# Nanobody mutations against a secreted protein from Pseudomonadota

Target, a secreted protein from Pseudomonadota: MIRLAHILVMAVVTSATSSIAERSQSPARLNTPDVCPDQPPEPEWMREMGPRDAHKRLLIQQIYRAESMQRIVEAQSCECATRYPPWDAAEAEYRDRYATGEYWDIVEATSESRRLANELRKIAKPICEAAGNW

Starting nanobody, numbered sequentially along its chain: QVQLQESGGGLVQAGGSLRLSCAKSGRSFVYLLVGWFRQAPGKEREFVAAITVVDDSTNYADSVKGRFTILRDKGMNTAYLQMNSLEPEDTAVYYCAAARPNNVAIEEFLFWGQGTQVTVSS

Structure prediction before any mutation:
Amino acid sequence: MIRLAHILVMAVVTSATSSIAERSQSPARLNTPDVCPDQPPEPEWMREMGPRDAHKRLLIQQIYRAESMQRIVEAQSCECATRYPPWDAAEAEYRDRYATGEYWDIVEATSESRRLANELRKIAKPICEAAGNW
Amino acid sequence: QVQLQESGGGLVQAGGSLRLSCAKSGRSFVYLLVGWFRQAPGKEREFVAAITVVDDSTNYADSVKGRFTILRDKGMNTAYLQMNSLEPEDTAVYYCAAARPNNVAIEEFLFWGQGTQVTVSS
Repeated sequence: MIRLAHILVMAVVTSATSSIAERSQSPARLNTPDVCPDQPPEPEWMREMGPRDAHKRLLIQQIYRAESMQRIVEAQSCECATRYPPWDAAEAEYRDRYATGEYWDIVEATSESRRLANELRKIAKPICEAAGNW
Repeated sequence: QVQLQESGGGLVQAGGSLRLSCAKSGRSFVYLLVGWFRQAPGKEREFVAAITVVDDSTNYADSVKGRFTILRDKGMNTAYLQMNSLEPEDTAVYYCAAARPNNVAIEEFLFWGQGTQVTVSS
């Protein structure tokens, strides 16, 4: 009875501590202020867009997200200024390529930008996790 | 301004080698695929090689398989085309190009360099 009780206690303790340690490695979110407090805000004109223009705002947000992921890959680092650039380039790409598009062209461009961002995220995520900025 | 700039072209004898480089400069742009096309006088621009930025998967035209190798740097800043065992039929202007979607259809390549001349003498 004494030998079996000691073995059971040892096994339970080691299993519990391993599970707890693994759960503490949640990645940081892109828009989590506590990780990067100096994020450039979304431009006011985008925040003021009404419901009829929500698809345009969403496209610009996905363009920005794809730029963020690519900057991390290009830099091979995940500093806050790399991950959260000024909005200027995303605004310019929207104006240059999409602003005159029809509704469904903008919806399609949003899907494309989201796919690009998700593909680049596969490379960027490990870089940012190693830096503690995910 | 988004720019791709090719370098490394020139005159080479048949059987020789060249390495082309493609450098990205100017405003950052998002792409998943970088590749090379070529255009001989009087012919349509044709696919040569491409590499994906996600997993380094490569595609080659049948005419260059085993002779040409596409490479890139880790940070997406430079792509290379190593051309070995060059033949007179490889004479063309070579263009670097980048595509957003991960497929090799020419219409998906939105960003193009100015081209570099490769001439292979007999």

Nothing was measured at the bench; all structures and effects on binding were computed.

## CDR1 and its neighbors

With Ser28Phe/Val53Ile, predicted binding came out stronger than for the starting design. In CDR1, Ser28 had only grazed target Gln70, whereas phenylalanine lay against target Glu67, Gln70 and Arg71. In CDR2, Ile53 turned marginal contact into packing on target Gln70 and Leu120. The larger nonpolar side chains probably buried more surface, though their shares could not be separated. This candidate became the running best.

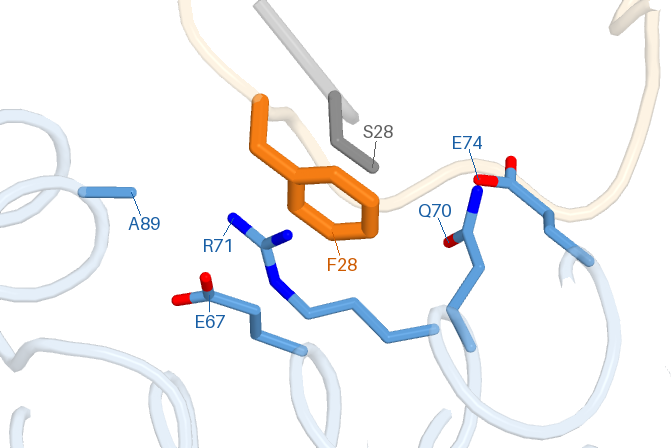
Ser28Phe near target Glu67, Gln70 and Arg71, with the old side chain gray, the new one orange and target residues blue. Here and below, any dashes link polar atoms that lie close in one sampled model; only those that persist from model to model count as bonds in the text.

Predicted affinity after Arg27Gly/Leu32Thr stood far below that of the running best. Glycine gave up the CDR1 arginine's salt bridge to target Asp96 and its packing on Ala92. Threonine, shorter than leucine, still reached target Leu116 but no longer Glu119 or Leu120. Either loss could have been responsible, and both mutations were dropped.

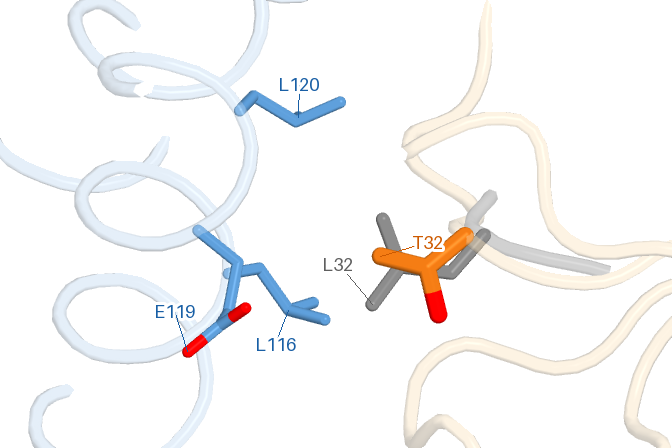
Leu32Thr beside target Leu116, Glu119 and Leu120.

## CDR3 beside target Glu93 and Glu112

Within the binder, Pro101Ala left the modelled affinity essentially unaltered. This CDR3 proline had only brushed target Glu112 and Leu116, and alanine made no lasting contact, so there was apparently little to lose. Proline was retained.

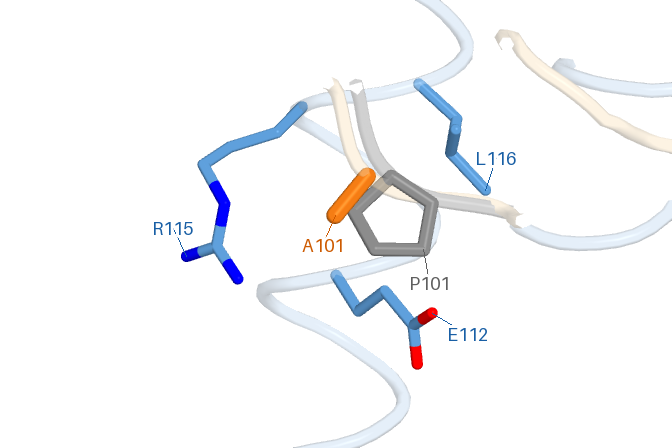
Pro101Ala near target Glu112, Arg115 and Leu116.

With Arg100Asn, computed binding was weaker than for the running best. The CDR3 arginine had formed a salt bridge with target Glu93 and rested on Arg97 and Leu116; the short, neutral asparagine kept only Leu116. Removing a positive charge near target Arg97 evidently did not make up for the lost reach and charge pairing. Arg100 stayed.

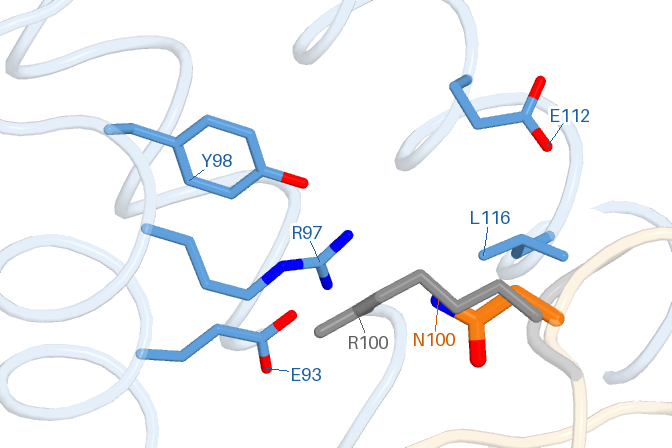
Arg100Asn among target Glu93, Arg97, Tyr98 and Leu116.

## CDR1 along target Gln70 and Leu116

Expected affinity after Phe28Lys/Tyr31His fell below that of the running best. Lys28 made a salt bridge to target Glu74 but abandoned the ring's broad packing. His31 preserved a backbone hydrogen bond to target Gln70, while losing the tyrosine's packing there and its hydrogen bond to Glu74. The new charge pair seemed a poor trade for these aromatic contacts, and the candidate was set aside.

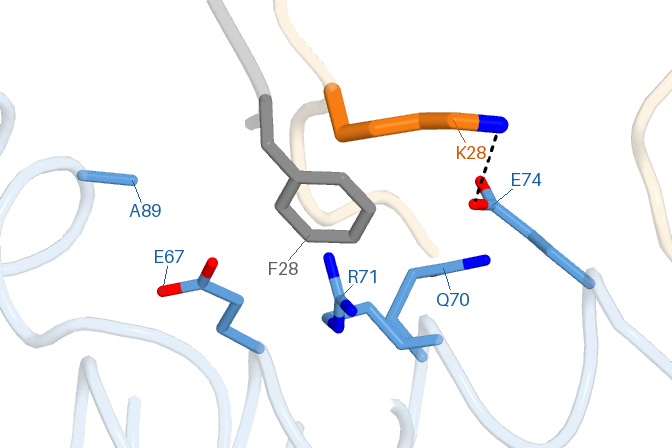
Phe28Lys near target Glu67, Gln70, Arg71 and Glu74.

The Leu32Arg/Phe111Tyr change greatly increased the binder's predicted affinity. Leucine had simply packed against target Leu116, Glu119 and Leu120. Arginine kept Leu116 and formed a salt bridge with Glu119, despite lying near target Arg115. In CDR3, Phe111 had lacked a stable contact, but tyrosine hydrogen-bonded to target Glu93 and leaned on Arg97. Each mutation plausibly supplied a partner for an acidic side chain, and together they entered the running best.

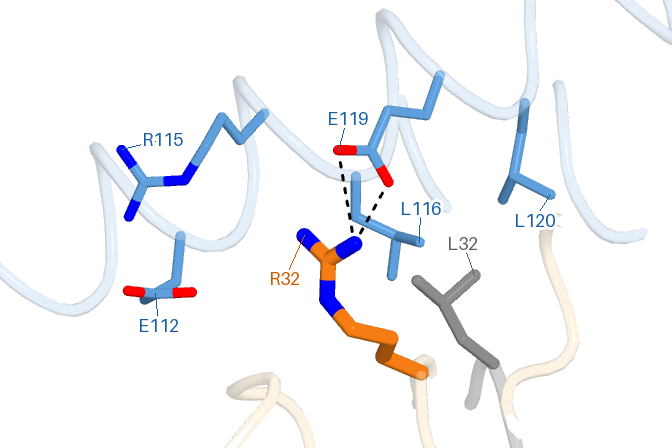
Leu32Arg beside target Arg115, Leu116 and Glu119.

With Val30Ser/Tyr31Gly, modelled binding came out far weaker than for the running best. Val30 had nestled among target Ala66, Glu67 and Leu116, of which serine touched only Ala66. Gly31 kept the backbone hydrogen bond to target Gln70 but had no side chain to pack there, and binder Phe29 lost its own backbone bond to Gln70. Stripping neighboring side chains probably undermined the loop's fit. Neither mutation was kept.

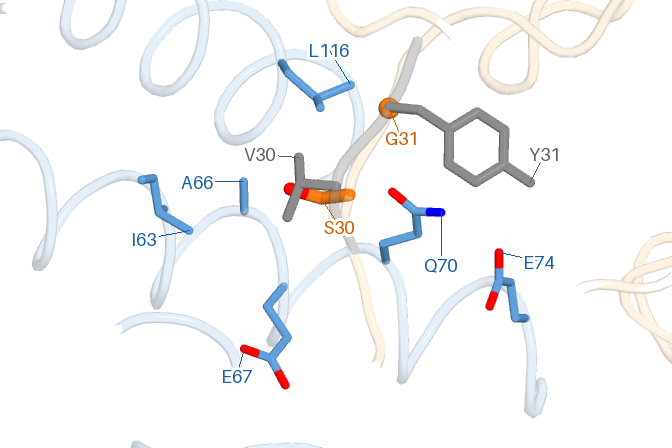
Val30Ser/Tyr31Gly near target Ala66, Glu67, Gln70 and Leu116.

Predicted affinity after Val54Ile/Tyr111Met was lower than that of the running best. In CDR2, Ile54 added packing on target Leu120 to valine's contact with Glu119. Met111, however, lost the hydrogen bond to target Glu93 and scarcely reached Arg97. The missing tyrosine was the likelier cause, although it was not isolated, and the pair was discarded.

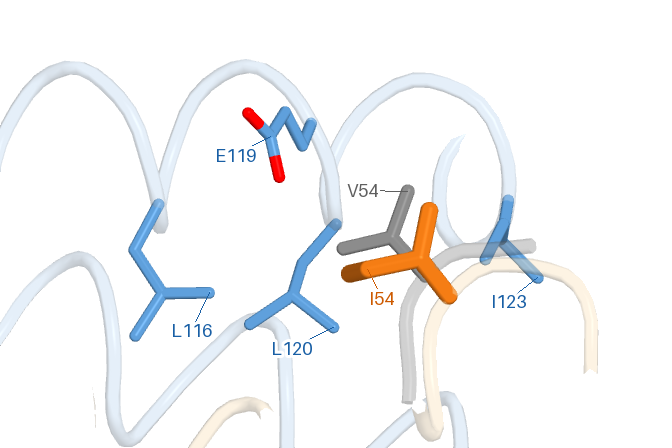
Val54Ile near target Glu119, Leu120 and Ile123.

On its own, Tyr31Leu decreased the binder's computed affinity. Like histidine and glycine before it, leucine maintained the backbone hydrogen bond to target Gln70 without reproducing the tyrosine's packing. Some CDR3 contacts with target Arg97, Tyr98 and Ser113 also disappeared. This suggested that the tyrosine side chain itself mattered, and it was retained.

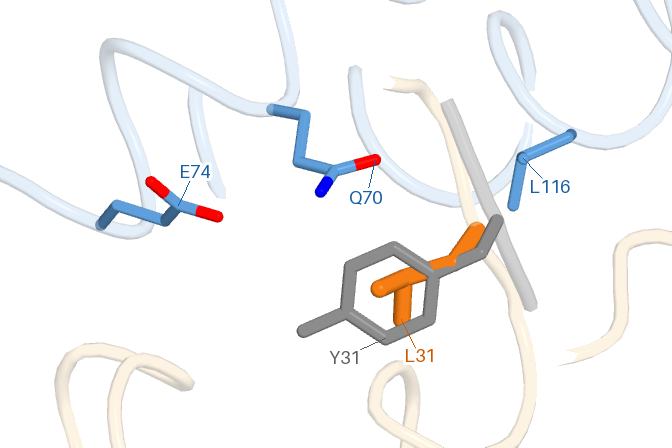
Tyr31Leu beside target Gln70, Glu74 and Leu116.

## CDR2 and CDR1 across the target helices

With Ile53Phe, predicted binding was weaker than for the running best. Isoleucine had spanned target Gln70 and Leu120, while phenylalanine packed only on Leu120. Since the smaller valine had made only marginal contact, shape appeared to matter more than bulk alone. Ile53 stayed.

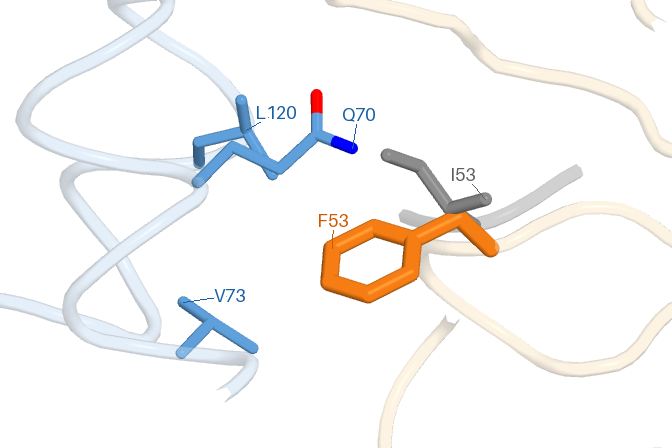
Ile53Phe near target Gln70, Val73 and Leu120.

Modelled affinity after Arg27Lys/Val30Glu stood far below that of the running best. No reliable bound arrangement emerged, so the new contacts could not be read. Arg27 had paired with target Asp96 and hydrogen-bonded to the backbone of Ala89, which lysine might do less well. Glutamate would also bring a negative charge to valine's site beside target Glu67 and Leu116. Both explanations remained conjecture, and the candidate was dropped.

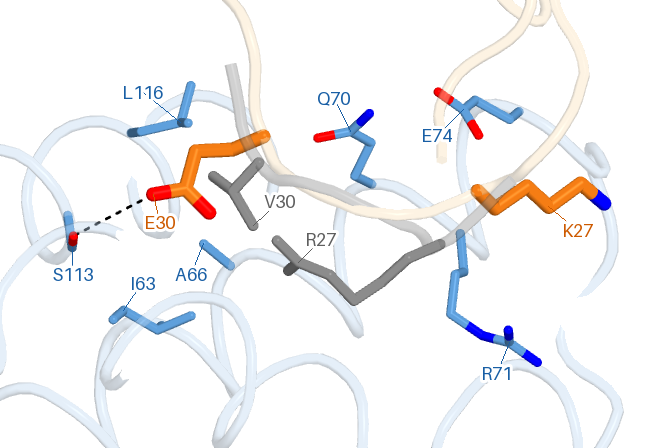
Arg27Lys/Val30Glu with target Ala66, Gln70 and Leu116.

The Phe28Tyr/Tyr111Arg change lowered the binder's expected affinity. Tyr28 kept the phenylalanine's packing and added hydrogen bonds to target Gln70, Glu74 and the backbone of Arg71. Arg111 replaced the hydrogen bond to target Glu93 with a salt bridge, but set a positive charge beside Arg97, where tyrosine had packed. Repulsion or the cost of burying polar groups may have outweighed the new bonds. Neither mutation was carried forward.

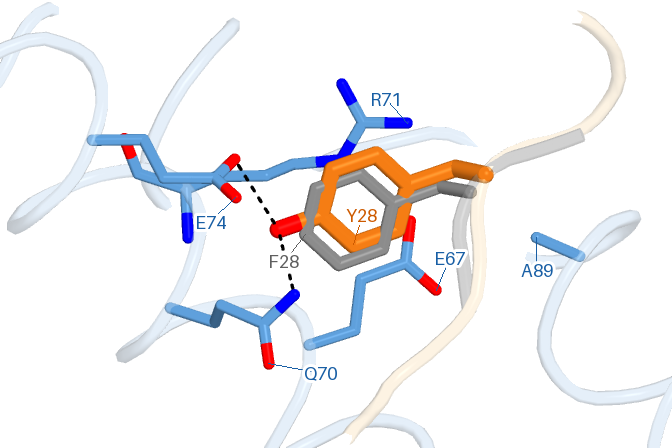
Phe28Tyr near target Glu67, Gln70, Arg71 and Glu74.

## CDR3 and the adjoining CDR1 contacts

With Pro101Asn, predicted binding came out stronger than for the running best. Proline by then rested on target Glu112, and asparagine kept that contact while adding a hydrogen bond. An amide can donate to a carboxylate, as the proline and alanine side chains cannot, which probably explained the gain even though binder Glu108 now lay near the same target acid. This candidate became the running best.

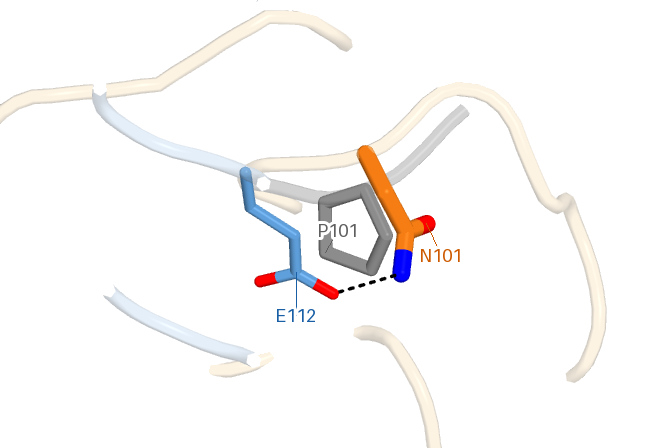
Pro101Asn beside target Glu112.

Computed affinity after Phe29Leu/Ala99Ser was about level with that of the running best. Position 29 in CDR1 bonded to target Gln70 through its backbone with either side chain, and position 99 in CDR3 had no persistent target contact before or after. The salt bridge from framework Lys24 to target Glu74 vanished at no evident cost. The pair was not adopted.

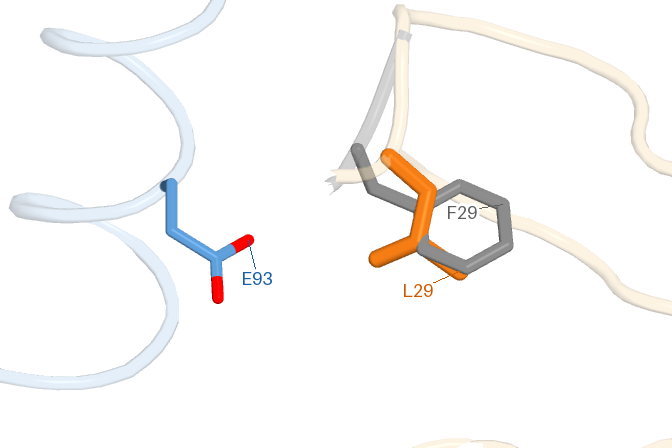
Phe29Leu with target Glu93.

Taken alone, Phe29Leu did not appreciably alter the binder's predicted affinity. The backbone bond to target Gln70 again survived and the binder's Lys24 salt bridge again lapsed, suggesting that neither the ring nor that bridge was essential. Phe29 remained.

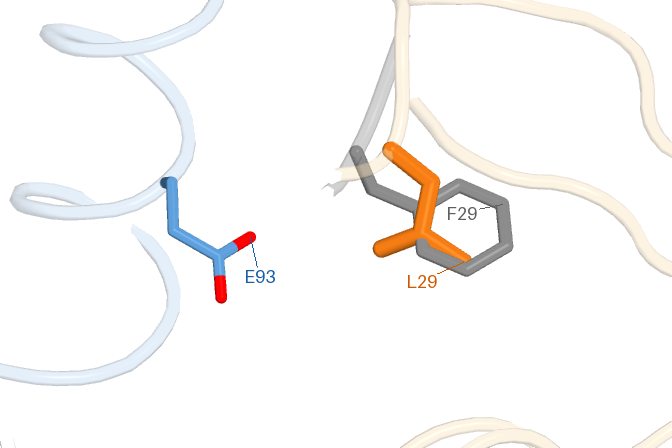
Phe29Leu as a single mutation, with target Glu93.

With Val30Asp/Arg32Ile, modelled binding was far weaker than for the running best. Asp30 still touched target Ala66 and Leu116 but lost Glu67, putting an acid in a partly nonpolar, partly acidic site. Ile32 packed on target Leu116 and Leu120 but could not replace the salt bridge to Glu119. Binder Arg27 also lost a salt bridge it had by then formed with target Glu93. Poorer charge matching was a likely cause, and both mutations were dropped.

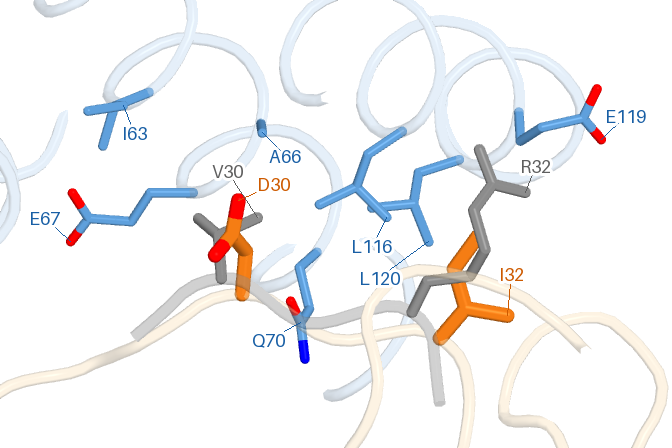
Val30Asp/Arg32Ile near target Ala66, Glu67, Leu116 and Glu119.

Expected affinity after Ala99Ser alone was roughly equal to that of the running best. Neither side chain engaged the target steadily, so the added hydroxyl apparently had little to offer. Ala99 was retained.

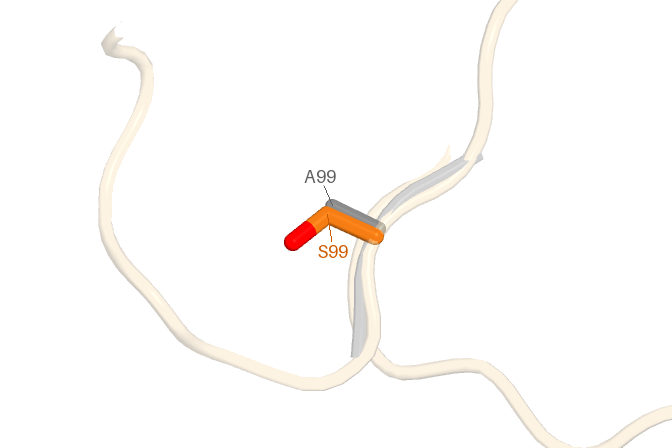
Ala99Ser, with no target residue close enough to be drawn.

The Phe28Glu/Leu110Gln change decreased the binder's predicted affinity. Glu28 formed a salt bridge with target Arg71, but sat near the like charge of Glu67 and forfeited the ring's packing. In CDR3, Gln110 still lay on target Arg97 but lost the backbone hydrogen bond to it. As with lysine at position 28, a charge pair seemed not to replace aromatic packing, though the partner mutation may have contributed. The candidate was not kept.

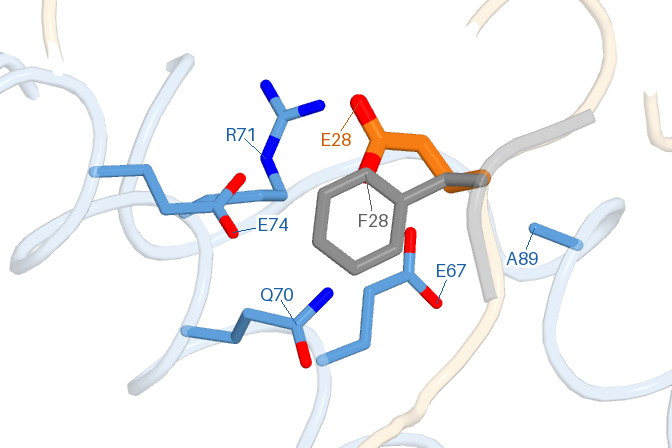
Phe28Glu among target Glu67, Gln70, Arg71 and Glu74.

## The resulting interface

The best design overall carried Ser28Phe/Leu32Arg/Val53Ile/Pro101Asn/Phe111Tyr. Its interface was modelled with confidence, and its predicted binding was far stronger than that of the starting nanobody.

Final sequence: QVQLQESGGGLVQAGGSLRLSCAKSGRFFVYRLVGWFRQAPGKEREFVAAITIVDDSTNYADSVKGRFTILRDKGMNTAYLQMNSLEPEDTAVYYCAAARNNNVAIEEFLYWGQGTQVTVSS

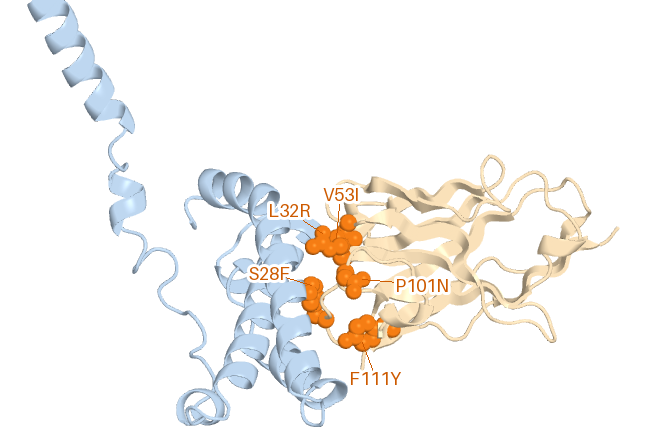
The whole final complex, with the target pale blue, the binder pale orange and side chains that differ from the start as orange spheres.

The predictions favored close packing on this helical surface, combined with partners for its acidic side chains. The packing came from binder Phe28 across target Glu67, Gln70 and Arg71, a small hydrophobic Val30 by target Ala66 and Leu116, Tyr31 on target Gln70, and a branched Ile53 between target Gln70 and Leu120.

For the acids, they favored long, positive arginines: binder Arg27 for target Glu93 and Asp96, Arg32 for target Glu119, and Arg100 for target Glu93. Neutral donors suited the other sites, with binder Asn101 at target Glu112 and Tyr111 at target Glu93 beside Arg97. Single mutations supported the choices at binder positions 31, 53, 100 and 101, while the rest depended on paired changes. Positions 29 and 99 tolerated the modest substitutions tried.

The predictions argued against polar or acidic residues at binder position 30, shortening the arginines, replacing Tyr31, putting an aromatic ring at 53, and trading the rings at 28 or 111 for charges. A new salt bridge did not ensure stronger predicted binding when it came with lost packing or a like charge nearby.